User: The target is a heavy metal-binding domain-containing protein from Hyphomicrobiales, paired with an 89-residue minibinder.

Target sequence: MLVSSNHEIQGSRVVREIGRISAATGWGGVASASSEELRAQALRRLIAKAQDYEADAIVDVDYSVDGIKSCDLSACDLKRVIVSGVAVRLARG

Starting binder: SMYMHALNVLLTAKMILKNVKKAPAEKIREINRKLMDVLREVLRALGESEKELEKIIASEDEDPLKIAKKFEKLVDKLIKKAKEKIRNQ

Predicted complex (target, then binder):
Amino acid sequence: MLVSSNHEIQGSRVVREIGRISAATGWGGVASASSEELRAQALRRLIAKAQDYEADAIVDVDYSVDGIKSCDLSACDLKRVIVSGVAVRLARG
Amino acid sequence: SMYMHALNVLLTAKMILKNVKKAPAEKIREINRKLMDVLREVLRALGESEKELEKIIASEDEDPLKIAKKFEKLVDKLIKKAKEKIRNQ
């Protein structure tokens, strides 16, 4: 599965857009996984969804953070990482 | 472990719910909306029924503070269940 934050995949041509898909990590506290680990987890889940749609690639990949704080001085924080992208099919030679 | 992660999330949720009682209603509504998703995940991780959570969510006309108090009671129950599951591993 090819993945790009850009609209295009270098060396390949998009021939069909299947649709925009999204995935998220589970909710976790401050002492849980790093931002990089959470992004990787979210991306793995997104790839699994794209495979179910028989996509060749995901383009326009974008990450965001969803979080909860009870007040400005809260030591408690729950967050998850959300990723989205467009599942596509690529030209075959 | 999945049960230890659920317990840690529940303990954090309890602290959030204790702190939110002093917040404006709009902030409480925002927190309740997100905690709904959090608690659904915890229930599934613990293999527990979602019926009590869904009943709380269906209370459209309730005061957001009253909803938060119901969430806190559910969190207390789930902390006990998570500890039981950890002991029985």

Where do they meet?

Expert: Binder helices 1 and 2 cover a site made of target strand residues, including Asp66, Ile68 and Leu78, and loops bearing Trp27 and Ser70. All structures and binding effects here are computed, not measured.

User: What does E41N do in binder helix 2?

Expert: It gives a predicted loss. Glu41 rests against target Gly26 and Trp27 and hydrogen-bonds to the Trp27 backbone. Asparagine keeps the bond but loses the packing, probably because it is shorter. A new salt bridge from binder Asp37 to target Arg80 does not compensate.

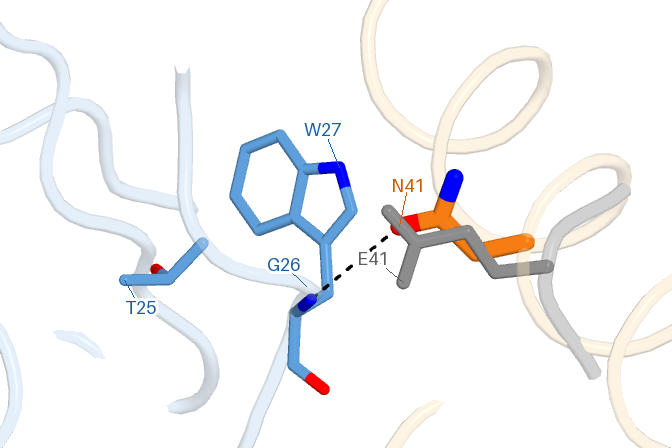
E41N, with the old side chain gray, the new one orange, and target Thr25, Gly26 and Trp27 blue. Each close-up shows one of several predicted models, with close polar atoms joined by dashes; the text goes by what most predictions agree on, which may be fewer bonds.

User: And H5S in helix 1, together with E41V?

Expert: This mutant comes out far behind in the prediction, with no reliable placement on the target. Binder His5 and Glu41 both hydrogen-bond to the backbone of target Trp27. Valine's side chain cannot, and serine may be too short, but their effects cannot be separated.

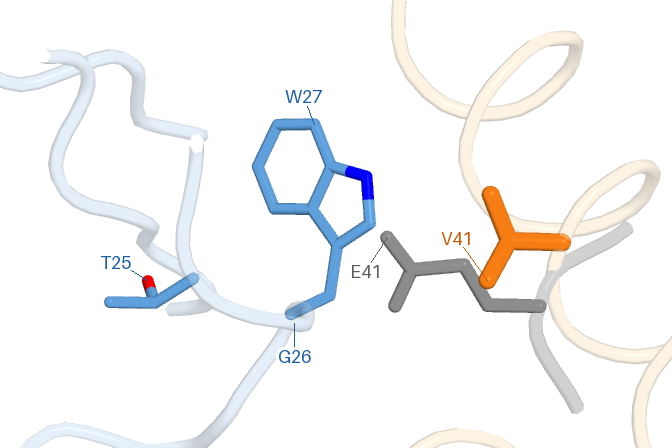
E41V beside target Thr25, Gly26 and Trp27.

User: What about E41H alone?

Expert: The prediction is a loss, so the starting design remains the incumbent, the best so far. The mutant's binding position is uncertain. Perhaps a rigid ring cannot follow glutamate's path along target Gly26 and Trp27.

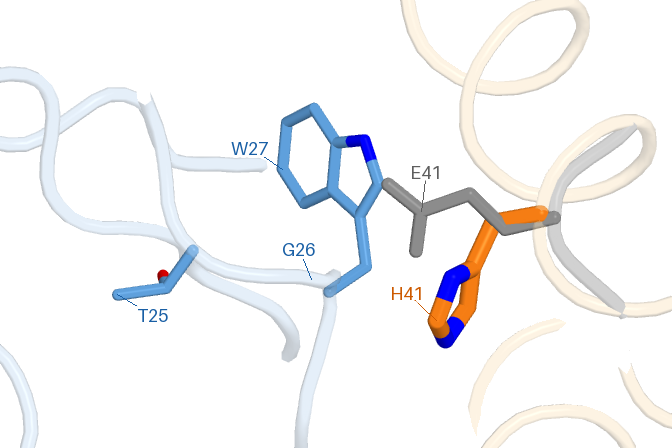
E41H near target Thr25, Gly26 and Trp27.

User: How does T12I fare in helix 1?

Expert: It brings a predicted gain and is carried forward. Like threonine, isoleucine lies against target Asp77 and Leu78, while binder Lys34 adds contact with target Trp27. Exchanging a hydroxyl for more hydrocarbon plausibly suits the nonpolar Leu78, improving the fit with the same partners.

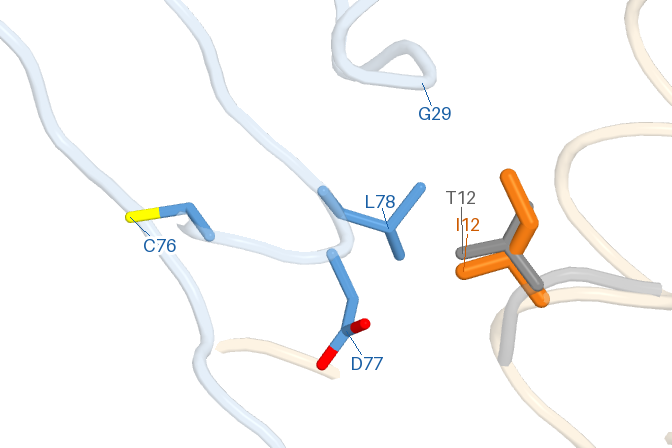
T12I with target Gly29, Cys76, Asp77 and Leu78.

User: What happens with K34F in helix 2?

Expert: A large predicted loss follows. Lys34 forms a salt bridge with target Asp66, hydrogen-bonds to the Gly67 backbone, and leans on Trp27 and Ile68. With phenylalanine, no dependable complex emerges. Its ring could supply nonpolar surface but neither polar interaction, a likely reason for the loss.

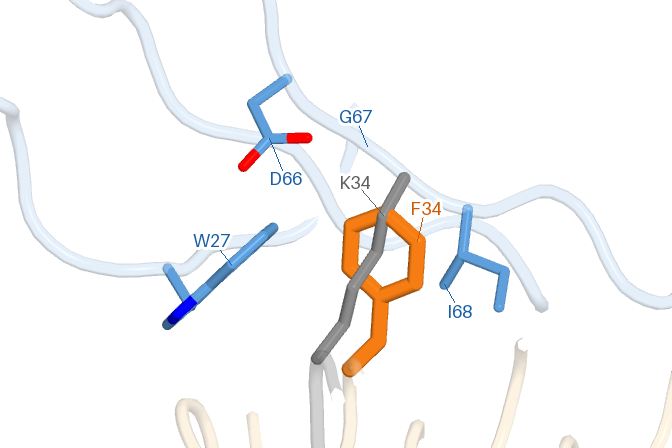
K34F among target Trp27, Asp66, Gly67 and Ile68.

User: And E62G, in a binder loop?

Expert: The prediction is essentially unchanged, and the mutation is not kept. Neither glutamate nor glycine makes lasting contact with the target from here.

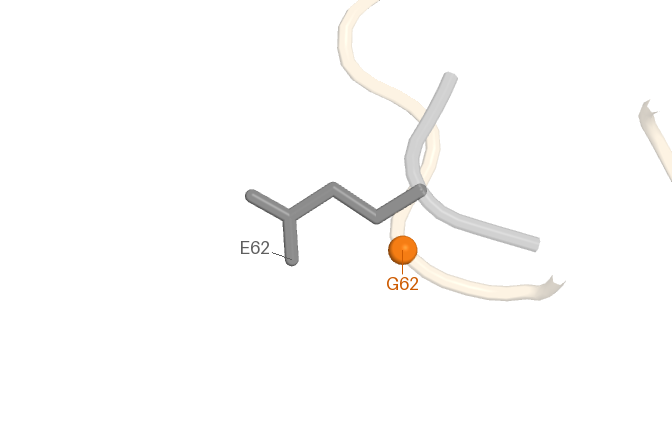
E62G, with no target residue near enough to draw.

User: What about M4A in helix 1?

Expert: It comes out about level, so the incumbent stays. Neither Met4 nor alanine consistently reaches the target, which may be why trimming the side chain matters little.

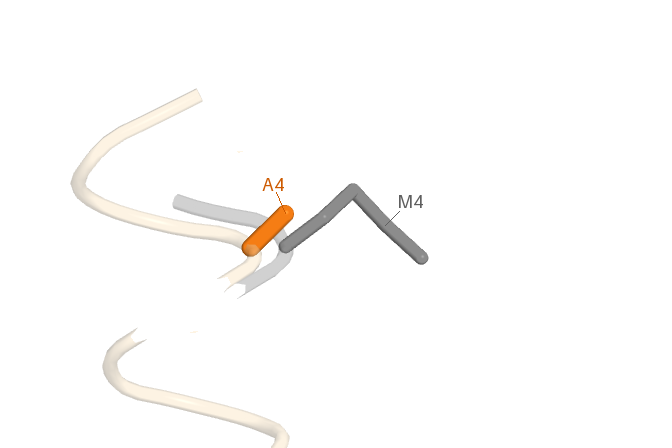
M4A, with no target residue within drawing range.

User: How does D37L do in helix 2?

Expert: There is no clear predicted change. Asp37 only grazes target Trp27 and Arg80, whereas leucine settles against Trp27. An added hydrophobic contact is not automatically an improvement, and the binder retains Asp37.

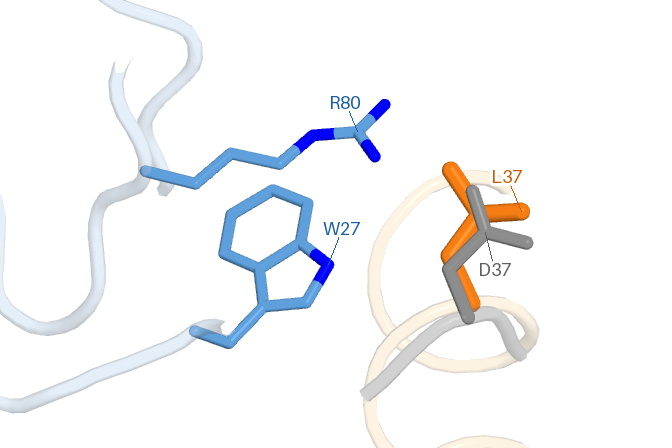
D37L beside target Trp27 and Arg80.

User: And K27R, in the same helix?

Expert: It roughly ties with the incumbent and is set aside. Lys27 hardly reaches target Lys69, while arginine hydrogen-bonds to that residue's backbone. The bond may merely replace one with water.

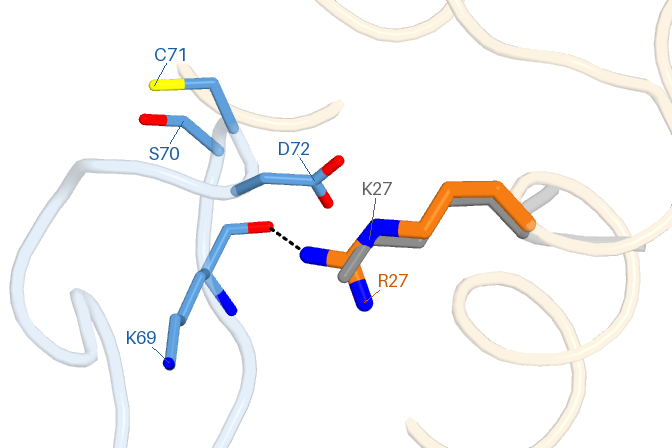
K27R with target Lys69, Ser70, Cys71 and Asp72.

User: What does E41N do now that the binder carries Ile12?

Expert: It again comes out behind in the prediction. The bond to the target's Trp27 backbone survives, but packing against Gly26 and Trp27 goes. Binder Leu35 also leaves target Ile68. Added contacts from binder Asn19 to target Ser70 and binder Asp37 to target Trp27 are not enough.

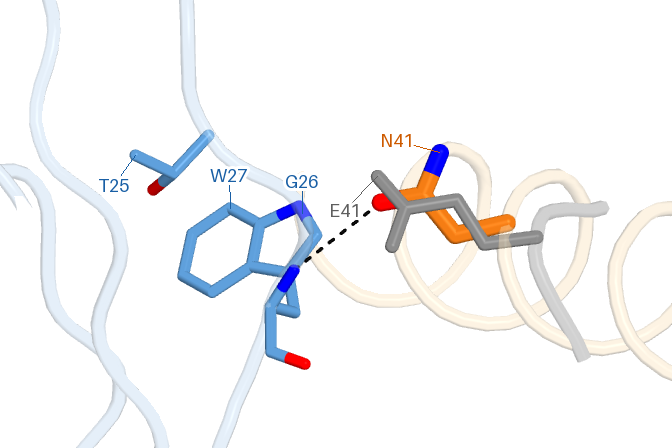
E41N next to target Thr25, Gly26 and Trp27.

User: What about V9R in helix 1 with D37F in helix 2?

Expert: The pair produces a large predicted loss and no trustworthy binding arrangement. Binder Val9 normally sits against target Leu78, where a long, charged arginine seems a poor match. Phenylalanine might also crowd target Trp27 and Arg80, which Asp37 only brushes. Neither mutation appears alone, so the cause stays open.

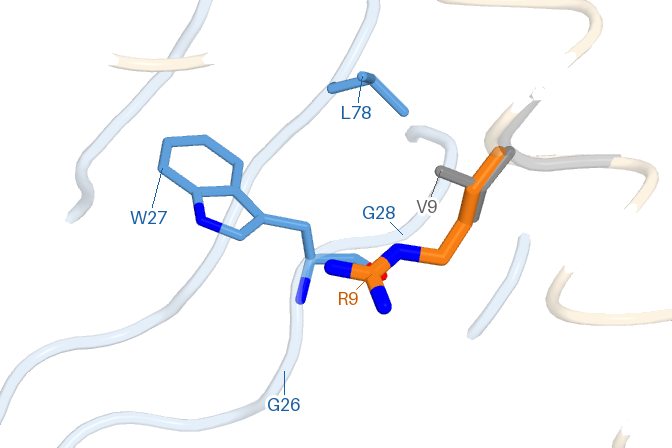
V9R laid onto the earlier design's pose, with target Gly26, Trp27, Gly28 and Leu78.

User: How does K34N compare?

Expert: It falls far behind in the prediction. Asparagine still touches target Ile68 but loses the Asp66 salt bridge, the Gly67 backbone bond and the Trp27 contact. Binder Ile31 and Leu35 also come off Ile68, although binder Asn19 gains packing against target Ser70. Together with K34F, this suggests that the position needs lysine's combination of reach and positive charge.

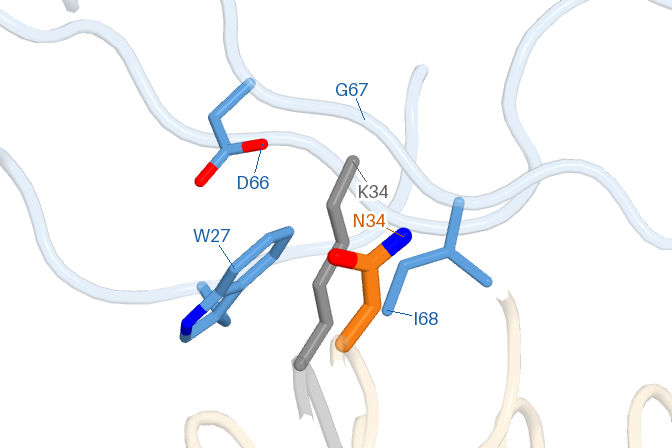
K34N with target Trp27, Asp66, Gly67 and Ile68.

User: And E41L?

Expert: That is a predicted loss. Leucine only skims target Gly26 and Trp27, and its side chain cannot hydrogen-bond to their backbone. Asparagine offers polarity and leucine offers hydrocarbon, but this spot seems to favor a polar tip on a longer, flexible stem.

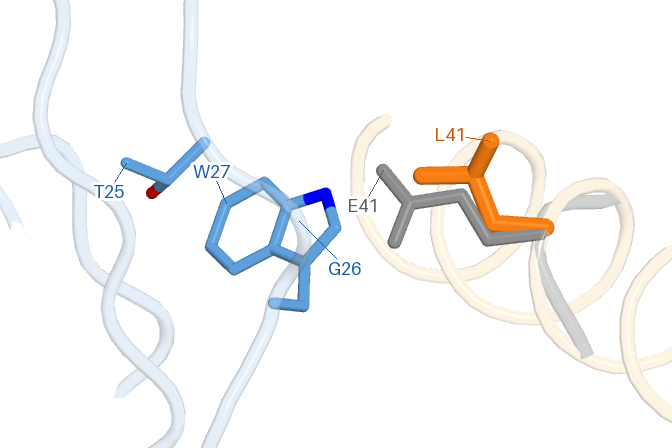
E41L alongside target Thr25, Gly26 and Trp27.

User: What comes of M15N in helix 1 with R87K in helix 4?

Expert: This mutant comes out ahead in the prediction and becomes the incumbent, with both mutations. Met15 packs against target Asp77, whereas Asn15 hydrogen-bonds to the backbone of target Ala75. Binder Ile16 and Asn19 gain packing against target Ser70, and Asn19 also meets target Cys71. Neither arginine nor lysine at binder position 87 has a persistent target contact, so M15N is the likelier contributor, though no mutant isolates it.

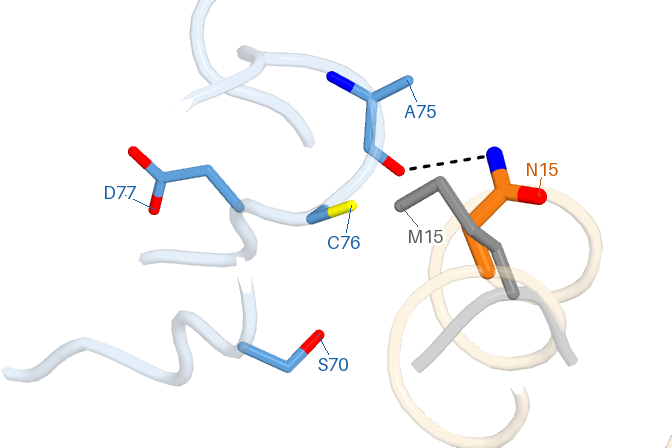
M15N near target Ser70, Ala75, Cys76 and Asp77.

User: What about V38L in helix 2?

Expert: The predicted loss is large. Val38 touches both target Trp27 and Leu78, but leucine keeps only Trp27. Helix 1 suffers too: binder Asn15 loses its bond to target Ala75, and binder Ile16 and Asn19 lose packing against target Cys76 and Ser70, respectively. The longer, differently branched side chain may push the surfaces out of alignment.

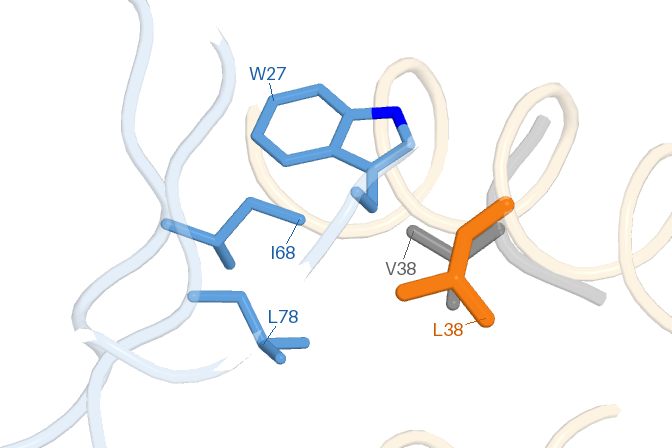
V38L among target Trp27, Ile68 and Leu78.

User: How do I12T and I16V fare together in helix 1?

Expert: They land far behind the incumbent in the prediction. Thr12 keeps target Asp77 and Leu78 but loses Cys76. Val16 keeps target Ile68 and picks up Asp77, while giving up Cys76, Leu78 and Ser70, including a backbone hydrogen bond to that serine. Binder Asn15 and Asn19 also lose target Ala75 and Cys71, respectively. Shrinking both side chains probably leaves this patch underfilled.

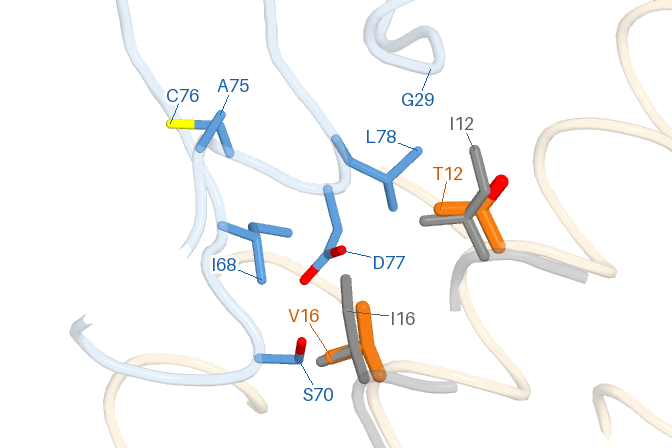
I16V and I12T with target Ile68, Ser70, Cys76, Asp77 and Leu78.

User: And I16V with E41Q?

Expert: This combination gives a predicted loss. Gln41 preserves the packing and backbone bond at target Trp27 and also touches Gly26. Val16 again loses target Ser70, Cys76 and Leu78, and binder Ile12, Asn15 and Asn19 shed contacts too, although binder Lys27 gains a salt bridge with target Asp72. The contacts point toward I16V, but a cost from removing glutamate's charge cannot be excluded.

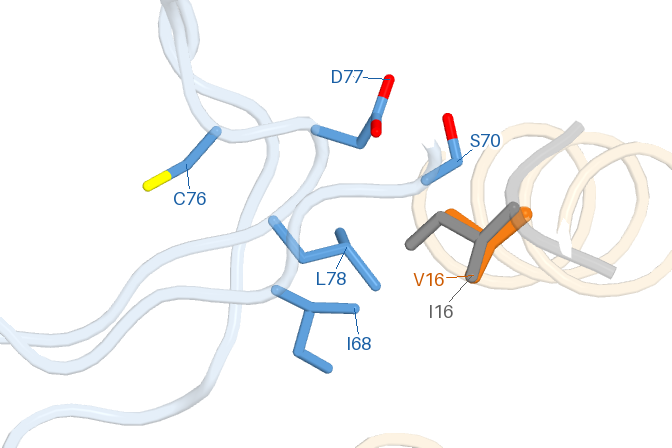
I16V beside target Ile68, Ser70, Cys76, Asp77 and Leu78.

User: What about I12N with E41L?

Expert: The mutant comes out far behind in the prediction, without a convincing docked structure. Asparagine puts a polar amide where Ile12 meets target Cys76, Asp77 and Leu78, while leucine removes the group that bonds to target Trp27. E41L alone costs less on an earlier incumbent, suggesting that I12N adds to the damage.

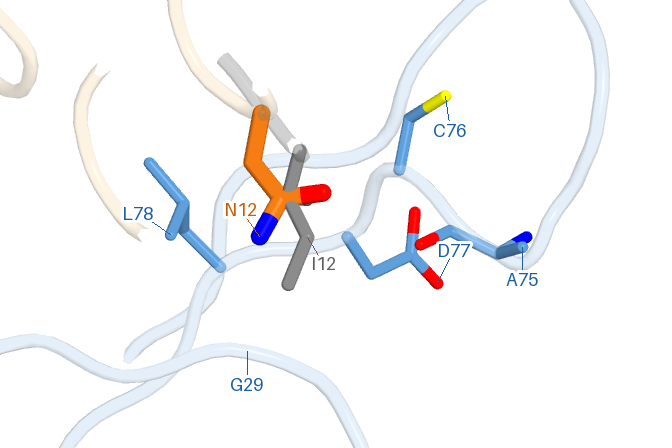
I12N with target Gly29, Ala75, Cys76, Asp77 and Leu78.

User: How does A23L do, in a binder loop?

Expert: It yields a predicted gain and is kept. Ala23 has no stable target contact, whereas leucine reaches target Ser70, against which binder Asn19 stops packing. The larger side chain plausibly extends the interface at its edge.

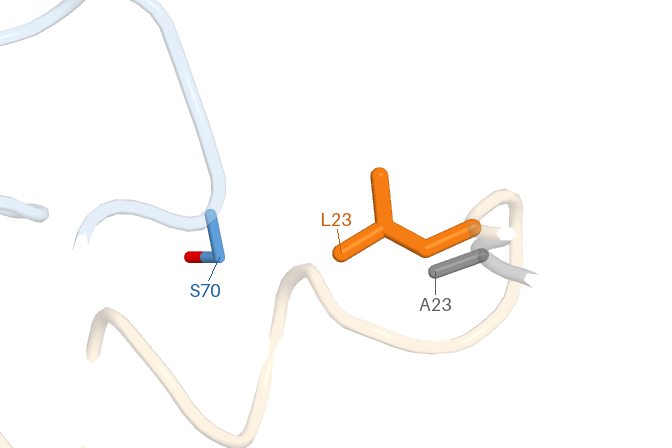
A23L beside target Ser70.

User: Which design is best overall?

Expert: The incumbent carrying T12I, M15N, A23L and R87K, which comes out far ahead of the start and has a confidently predicted interface.

Final binder: SMYMHALNVLLIAKNILKNVKKLPAEKIREINRKLMDVLREVLRALGESEKELEKIIASEDEDPLKIAKKFEKLVDKLIKKAKEKIKNQ

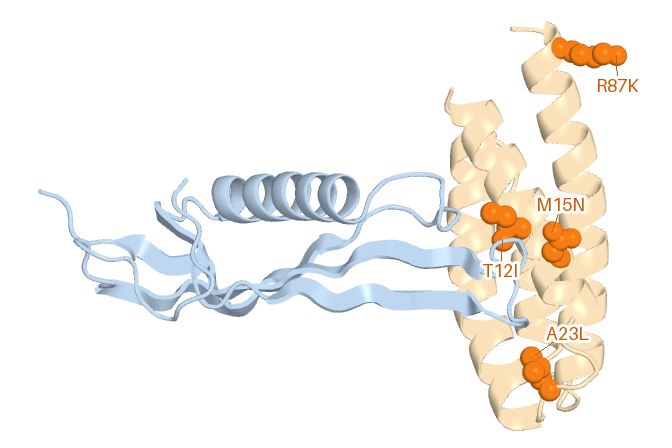
The final complex, with the target pale blue, the binder pale orange and side chains that differ from the start as orange spheres.

User: What does this target want from a binder?

Expert: The predictions favor a closely fitted nonpolar core over target Trp27, Ile68 and Leu78, supplied by binder Val9, Ile12, Ile16, Ile31 and Val38. Shape matters: isoleucine does better than threonine at 12, while valine does much better than leucine at 38.

Around that core, they favor polar groups with the reach to meet their partners. Binder Lys34 pairs with target Asp66 and the Gly67 backbone, and binder His5 and Glu41 bond to the backbone of target Trp27. On the other flank, binder Asn15 bonds to the backbone of target Ala75, while binder Asn19 and Leu23 cover target Cys71 and Ser70.

On the binder, the predictions argue against phenylalanine or asparagine at 34, and asparagine, histidine or leucine at 41. Paired mutations also caution, less directly, against charge at 9 and a smaller side chain at 16. Changes at 4, 27, 37 and 62, made singly, bring no clear predicted gain, even when they add a contact.